# Designing a minibinder against Afipia cytochrome c

A histidine from the Cys-X-X-Cys-His motif, the classic heme attachment site of c-type cytochromes, marks this largely helical surface of Afipia cytochrome c. A 73-residue minibinder was modelled against it, mainly through its second and third helices. All structures and binding effects described here were computed, not measured.

Target: MVYKFIVAGSTEKTPDGRVAILLEPAERDLMLKEMRGFVEGLQEISEALSKDDMKGVAKAARAMGTSRAHDVPLGMMGKLPLEFKKLAFSTHGGFDTIAMDAETIALPKHTLGQLSEVLQNCAGCHSSYQIKATTPN

Starting binder: SPPPPPRSSRRGRERSEASLRELLRRILEGLWALAFFASDEAPEDPELWETLAATPRNLRRALERERRRERRR

Each variant was compared with the working design, the best so far. Changed residues are the binder's, and their contact partners are the target's.

## Glu41Trp and Glu66Leu

Glu41 paired with target Arg28 and touched Leu32, while Glu66 lay against Pro108 and Lys109, near the like-charged Asp52. Replacing both was predicted to diminish binding. Trp41 reached Met31, Met35, Gln130 and Ile131, but this new packing may not have repaid the lost salt bridge.

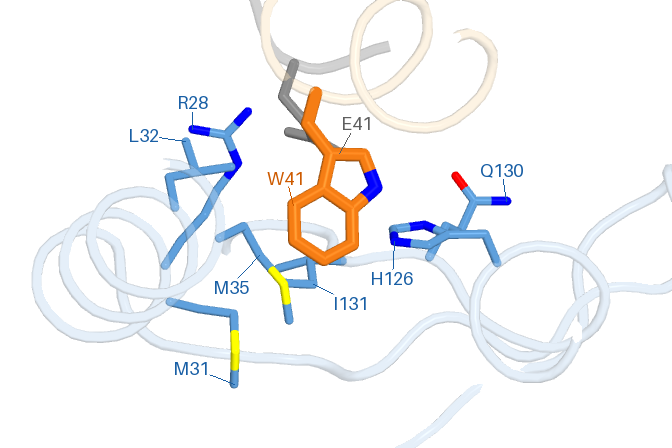
Glu41Trp near target Arg28, Leu32 and Met35, with the old side chain gray, the new one orange and target residues blue. Here and below, any dashes link polar atoms that lie close in one sampled model; a bond that most other predictions lack is treated as absent in the text.

## Leu23Ile and Phe36Met

Leu23 packed against target Leu112 and Gly113, and Phe36 had no lasting partner. The pair was predicted to boost binding and entered the working design. Both positions kept the same contact pattern, leaving the gain unexplained.

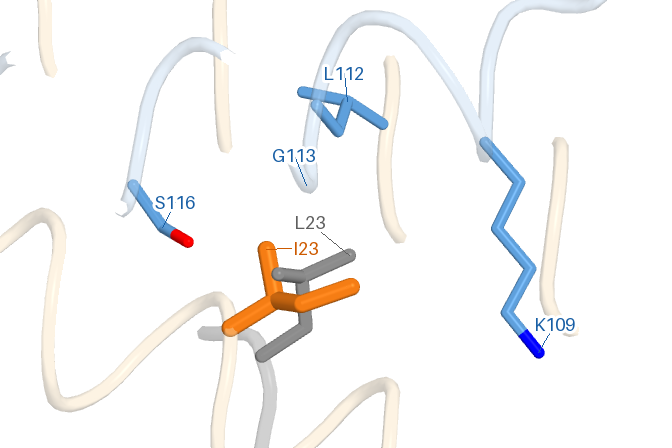
Leu23Ile beside target Leu112 and Gly113.

## Gly30Trp and Leu34Phe

Gly30 grazed target Leu119 and Ala123, and Leu34 rested on Val39. Predicted binding fell sharply. Trp30 reached Leu42, Leu119 and Cys122, and Phe34 added His126, but binder residues 26, 27 and 31 lost contacts. The rings probably crowded the second helix.

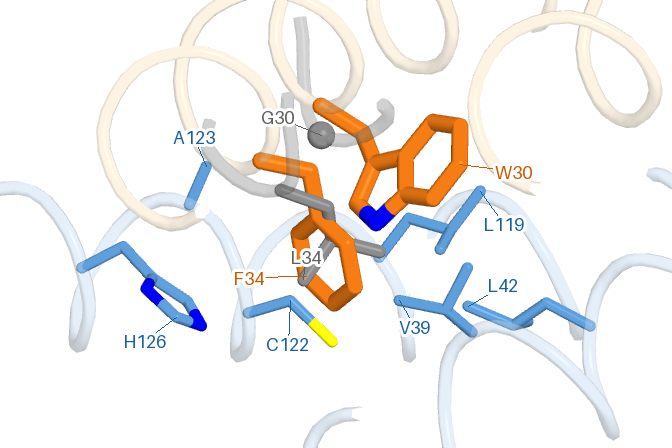
Gly30Trp and Leu34Phe among target Val39, Leu42, Leu119 and His126.

## Phe37Met and Glu41Lys

Phe37 covered target Leu32, Met35 and His126, next to Glu41's salt bridge with Arg28. These changes diminished predicted binding. Met37 lost Leu32, and Lys41, despite hydrogen bonding to the Ile131 backbone, brought positive charge beside Arg28, a plausible penalty.

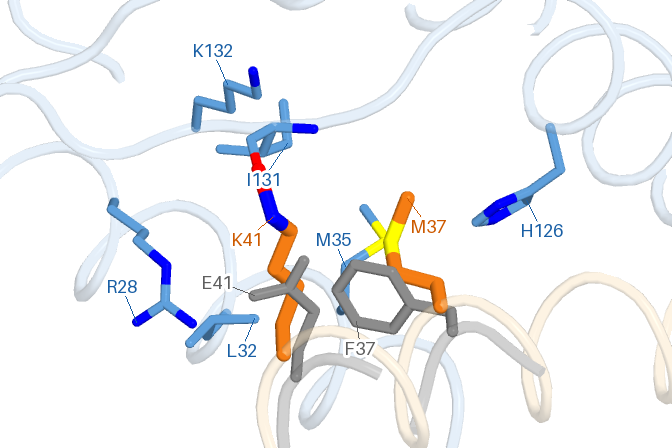
Phe37Met and Glu41Lys near target Arg28, Leu32 and Met35.

## Gly30Pro and Asp45Asn

Gly30 sat just within reach of target Leu119 and Ala123, and Asp45, in a loop, paired with Arg36. A large loss of binding was predicted. Pro30 packed against both neighbours, and Asn45 touched Arg36 without a salt bridge. Helix distortion by proline or the missing charge could have been responsible.

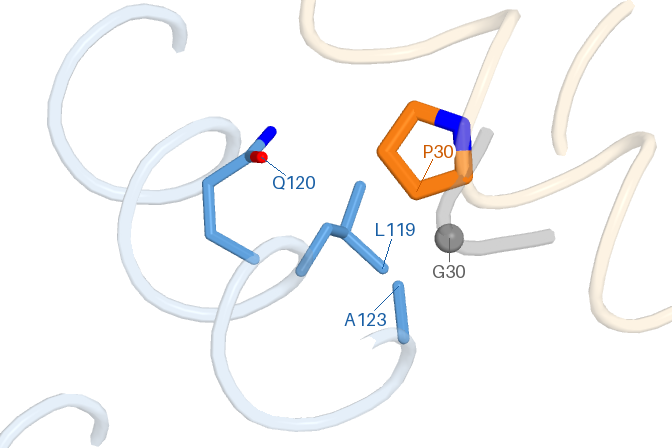
Gly30Pro beside target Leu119 and Ala123.

## Glu29Gln and Glu70Gly

Glu29 hydrogen bonded to target Gln120, and Glu70 paired with Lys109. Predicted binding was essentially unchanged, so the working design stood. Gln29 preserved the hydrogen bond, while Gly70 lost contact, suggesting that this salt bridge near the binder's end mattered little.

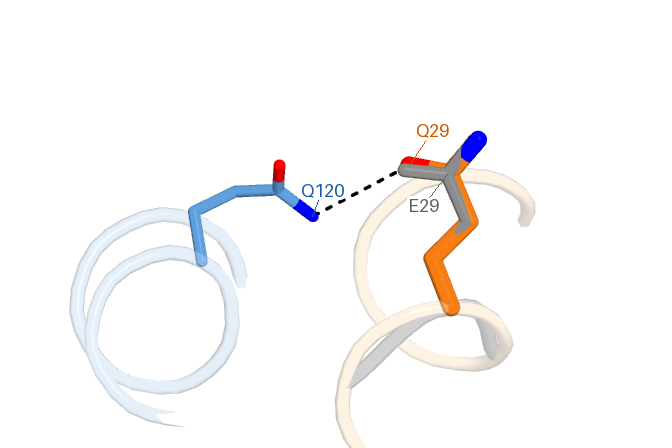
Glu29Gln beside target Gln120.

## Phe37Val and Glu70Thr

Phe37 spanned target Leu32, Met35 and His126, and Glu70 again faced Lys109. The variant was predicted to diminish binding. Val37 retained only His126, and Thr70 had no stable partner. Since losing Glu70 had been tolerated, the shorter side chain at 37 was the likelier cause.

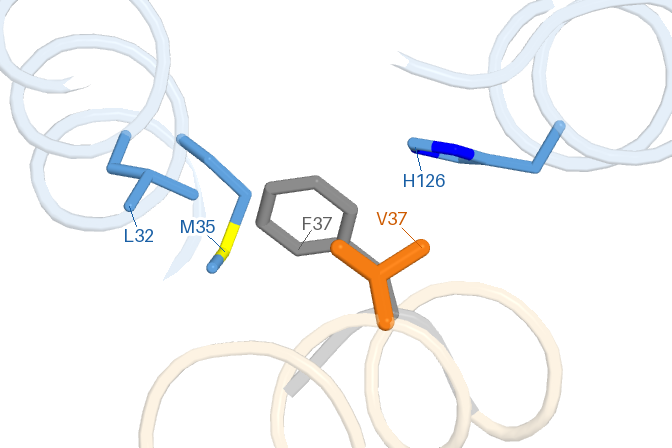
Phe37Val near target Leu32, Met35 and His126.

## Ile23Arg and Arg69Leu

Ile23 lay on target Leu112 and Gly113, and Arg69 formed a salt bridge with Asp52. Together the changes greatly diminished predicted binding. Arg23 added Ser116 but put charge on a nonpolar patch, Leu69 lost Asp52, and binder Arg26 lost its backbone hydrogen bond to Gln120. Any of these may have contributed.

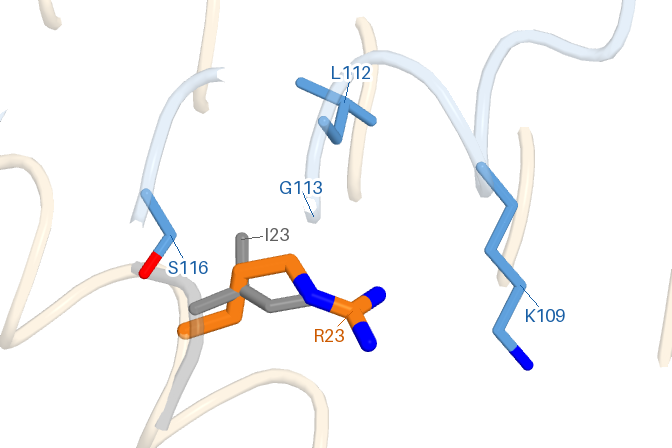
Ile23Arg near target Leu112, Gly113 and Ser116.

## Leu20Ala and Thr51Asp

Leu20 leaned on target Lys109, and Thr51 on Val39 and Gln43. Binding was predicted to drop steeply. The binder could not be placed reliably, so its new contacts were unknown. Alanine offers less packing surface, and aspartate may have suited neither Val39 nor the nearby Glu40.

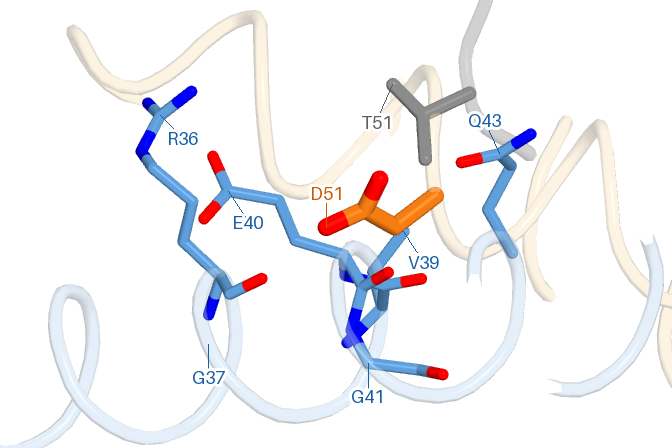
Thr51Asp near target Val39, Glu40 and Gln43, with the variant overlaid on the earlier design's pose.

## Leu20Lys and Arg69Val

Leu20 touched target Lys109, while Arg69 paired with Asp52. Here the prediction was diminished binding. Lys20 still met Lys109, but Val69 lost its partner, and binder Asn58 and Arg65 each lost a contact. The salt bridge may have helped secure the third helix.

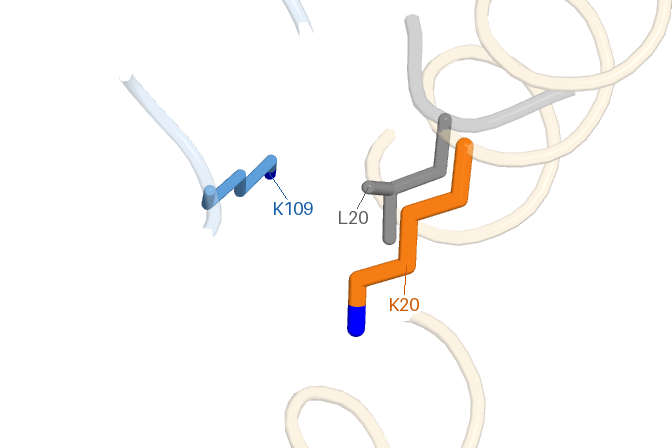
Leu20Lys beside target Lys109.

## Leu34Asn and Asp45Glu

Leu34 contacted target Val39, and Asp45 paired with Arg36. The changes were predicted to diminish binding severely. No dependable pose emerged. Glutamate kept the charge, so a polar asparagine in greasy surroundings was the stronger suspect.

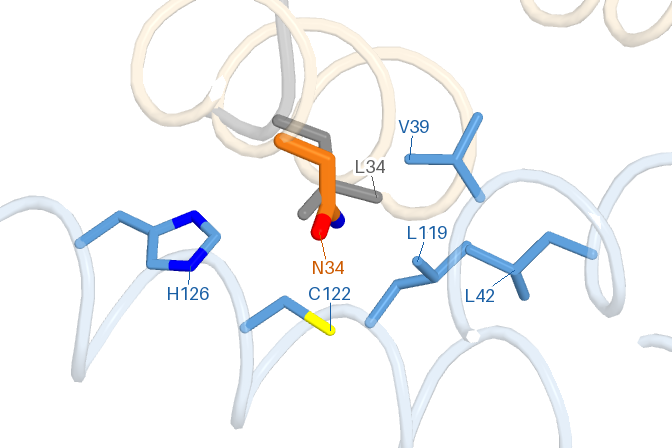
Leu34Asn near target Val39, Leu42 and Cys122.

## Phe37Arg and Leu59Tyr

Phe37 packed against target Leu32, Met35 and His126, and Leu59 against Ser46. Predicted binding suffered heavily. Arg37 merely brushed His126, while Tyr59 added Leu49, Leu112, Leu115 and a hydrogen bond to the Leu42 backbone. Lost nonpolar cover at 37 or crowding at 59 could explain the result.

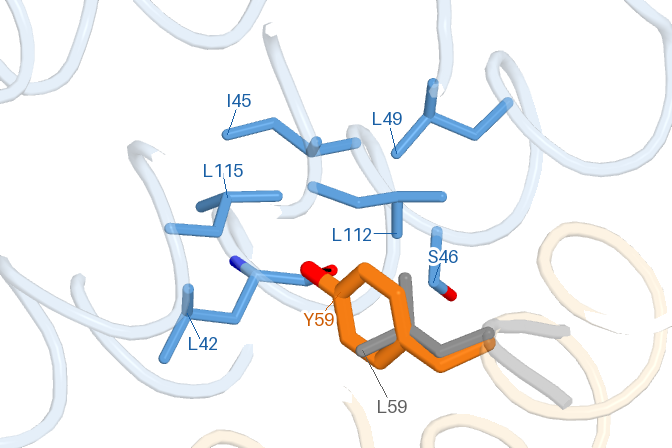
Leu59Tyr among target Leu42, Ser46, Leu49, Leu112 and Leu115.

## Thr55Ile and Leu63Val

Thr55 only skimmed target Val39, Leu42, Gln43 and Ser46, and Leu63 touched Leu112. This combination boosted predicted binding and was carried forward. Ile55 settled against Leu42 and Gln43, while Val63 kept Leu112. Isoleucine probably filled loose space, although neither change was tested alone.

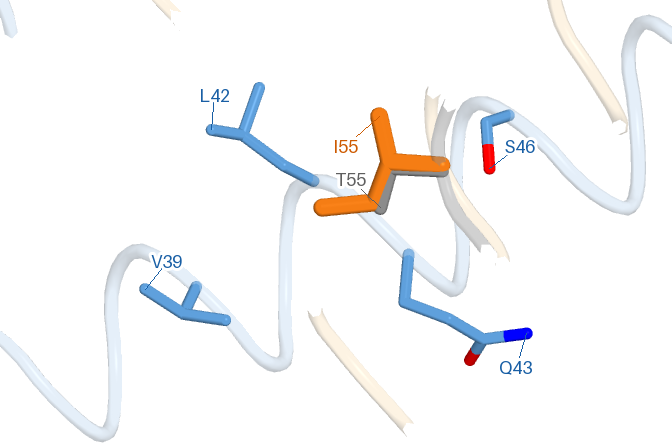
Thr55Ile near target Leu42 and Gln43.

## Arg26Lys and Phe37Met

Arg26 packed against target Gln120 and made a backbone hydrogen bond with it, while Phe37 now lay on Leu32 and Met35. Predicted binding held steady, and the variant was not adopted. Lys26 added Ser116 and a salt bridge with Glu117, perhaps offsetting Met37, which touched only His126.

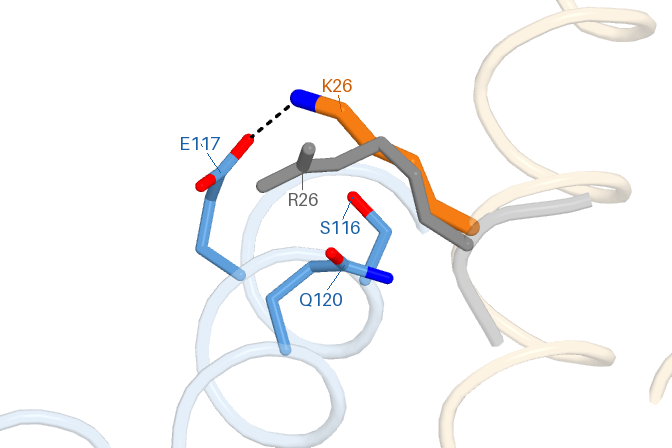
Arg26Lys near target Ser116, Glu117 and Gln120.

## Thr51Met and Arg65Gln

Thr51 contacted target Val39, Glu40 and Gln43, while Arg65 touched Asp52 and hydrogen bonded to the Leu49 and Ser50 backbones. No appreciable change in binding was predicted, and neither change was kept. Met51 retained all its partners and Gln65 the Ser50 bond, which apparently sufficed.

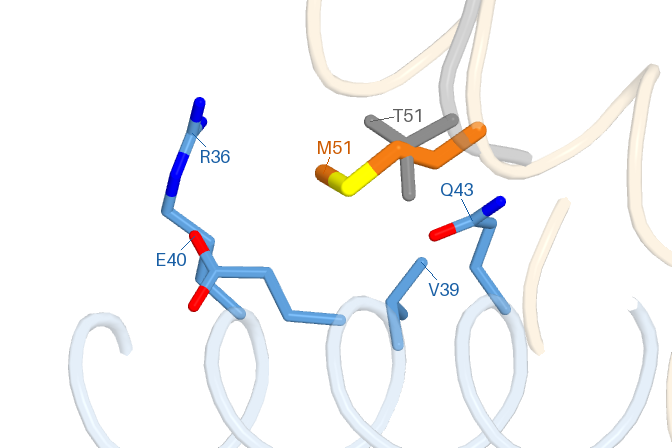
Thr51Met beside target Val39, Glu40 and Gln43.

## Ile55Leu and Leu59Asn

Ile55 packed against target Leu42 and Gln43, one helical turn from Leu59 on Ser46. The pair was predicted to diminish binding drastically. The model found no trustworthy placement. Burying asparagine near several target leucines was a plausible cause, though the altered shape at 55 may also have mattered.

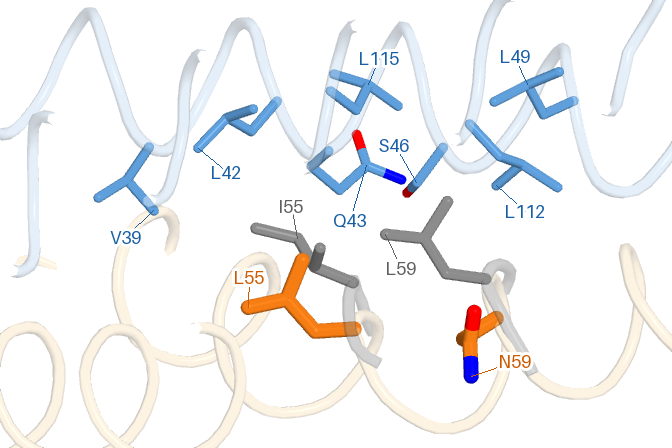
Ile55Leu and Leu59Asn near target Leu42, Gln43 and Ser46, with the variant overlaid on the earlier design's pose.

## The final design

The best design carried Leu23Ile, Phe36Met, Thr55Ile and Leu63Val. It was predicted to bind far better than the start, with a confidently modelled interface.

Final binder: SPPPPPRSSRRGRERSEASLREILRRILEGLWALAMFASDEAPEDPELWETLAAIPRNLRRAVERERRRERRR

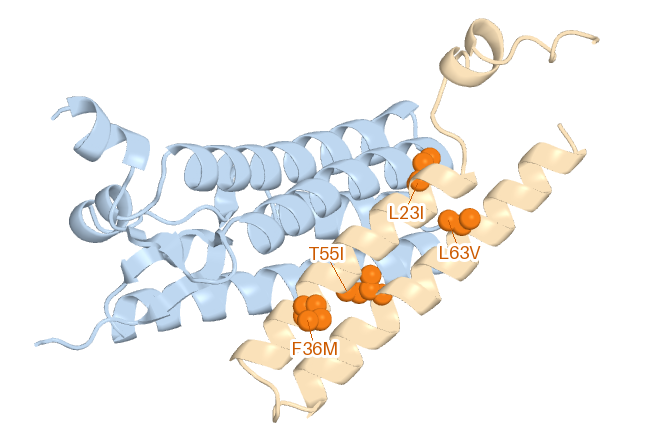
The final complex, with the target pale blue, the binder pale orange and the changed side chains as orange spheres.

## What this target wants

The predictions favored snug, medium-sized nonpolar side chains along both binder helices: Ile23 and Val63 on target Leu112, Ile27 and Leu31 on Leu119, Leu34 near Val39 and Cys122, Ile55 on Leu42, and Leu59 on Ser46. Binder position 37 suited phenylalanine over Leu32 and Met35, with methionine tolerated in one pairing.

Around this core, they favored keeping binder Glu41, Asp45 and Arg69 opposite target Arg28, Arg36 and Asp52, and Leu20 against Lys109. Binder positions 26, 29, 65 and 70 appeared more forgiving.

Variants with tryptophan or proline at binder position 30, larger rings at 34 or 59, asparagine at either, or charge at 23, 37 or 51 were predicted to bind much more weakly. Every change came paired with another, so these single-position preferences remain inferences.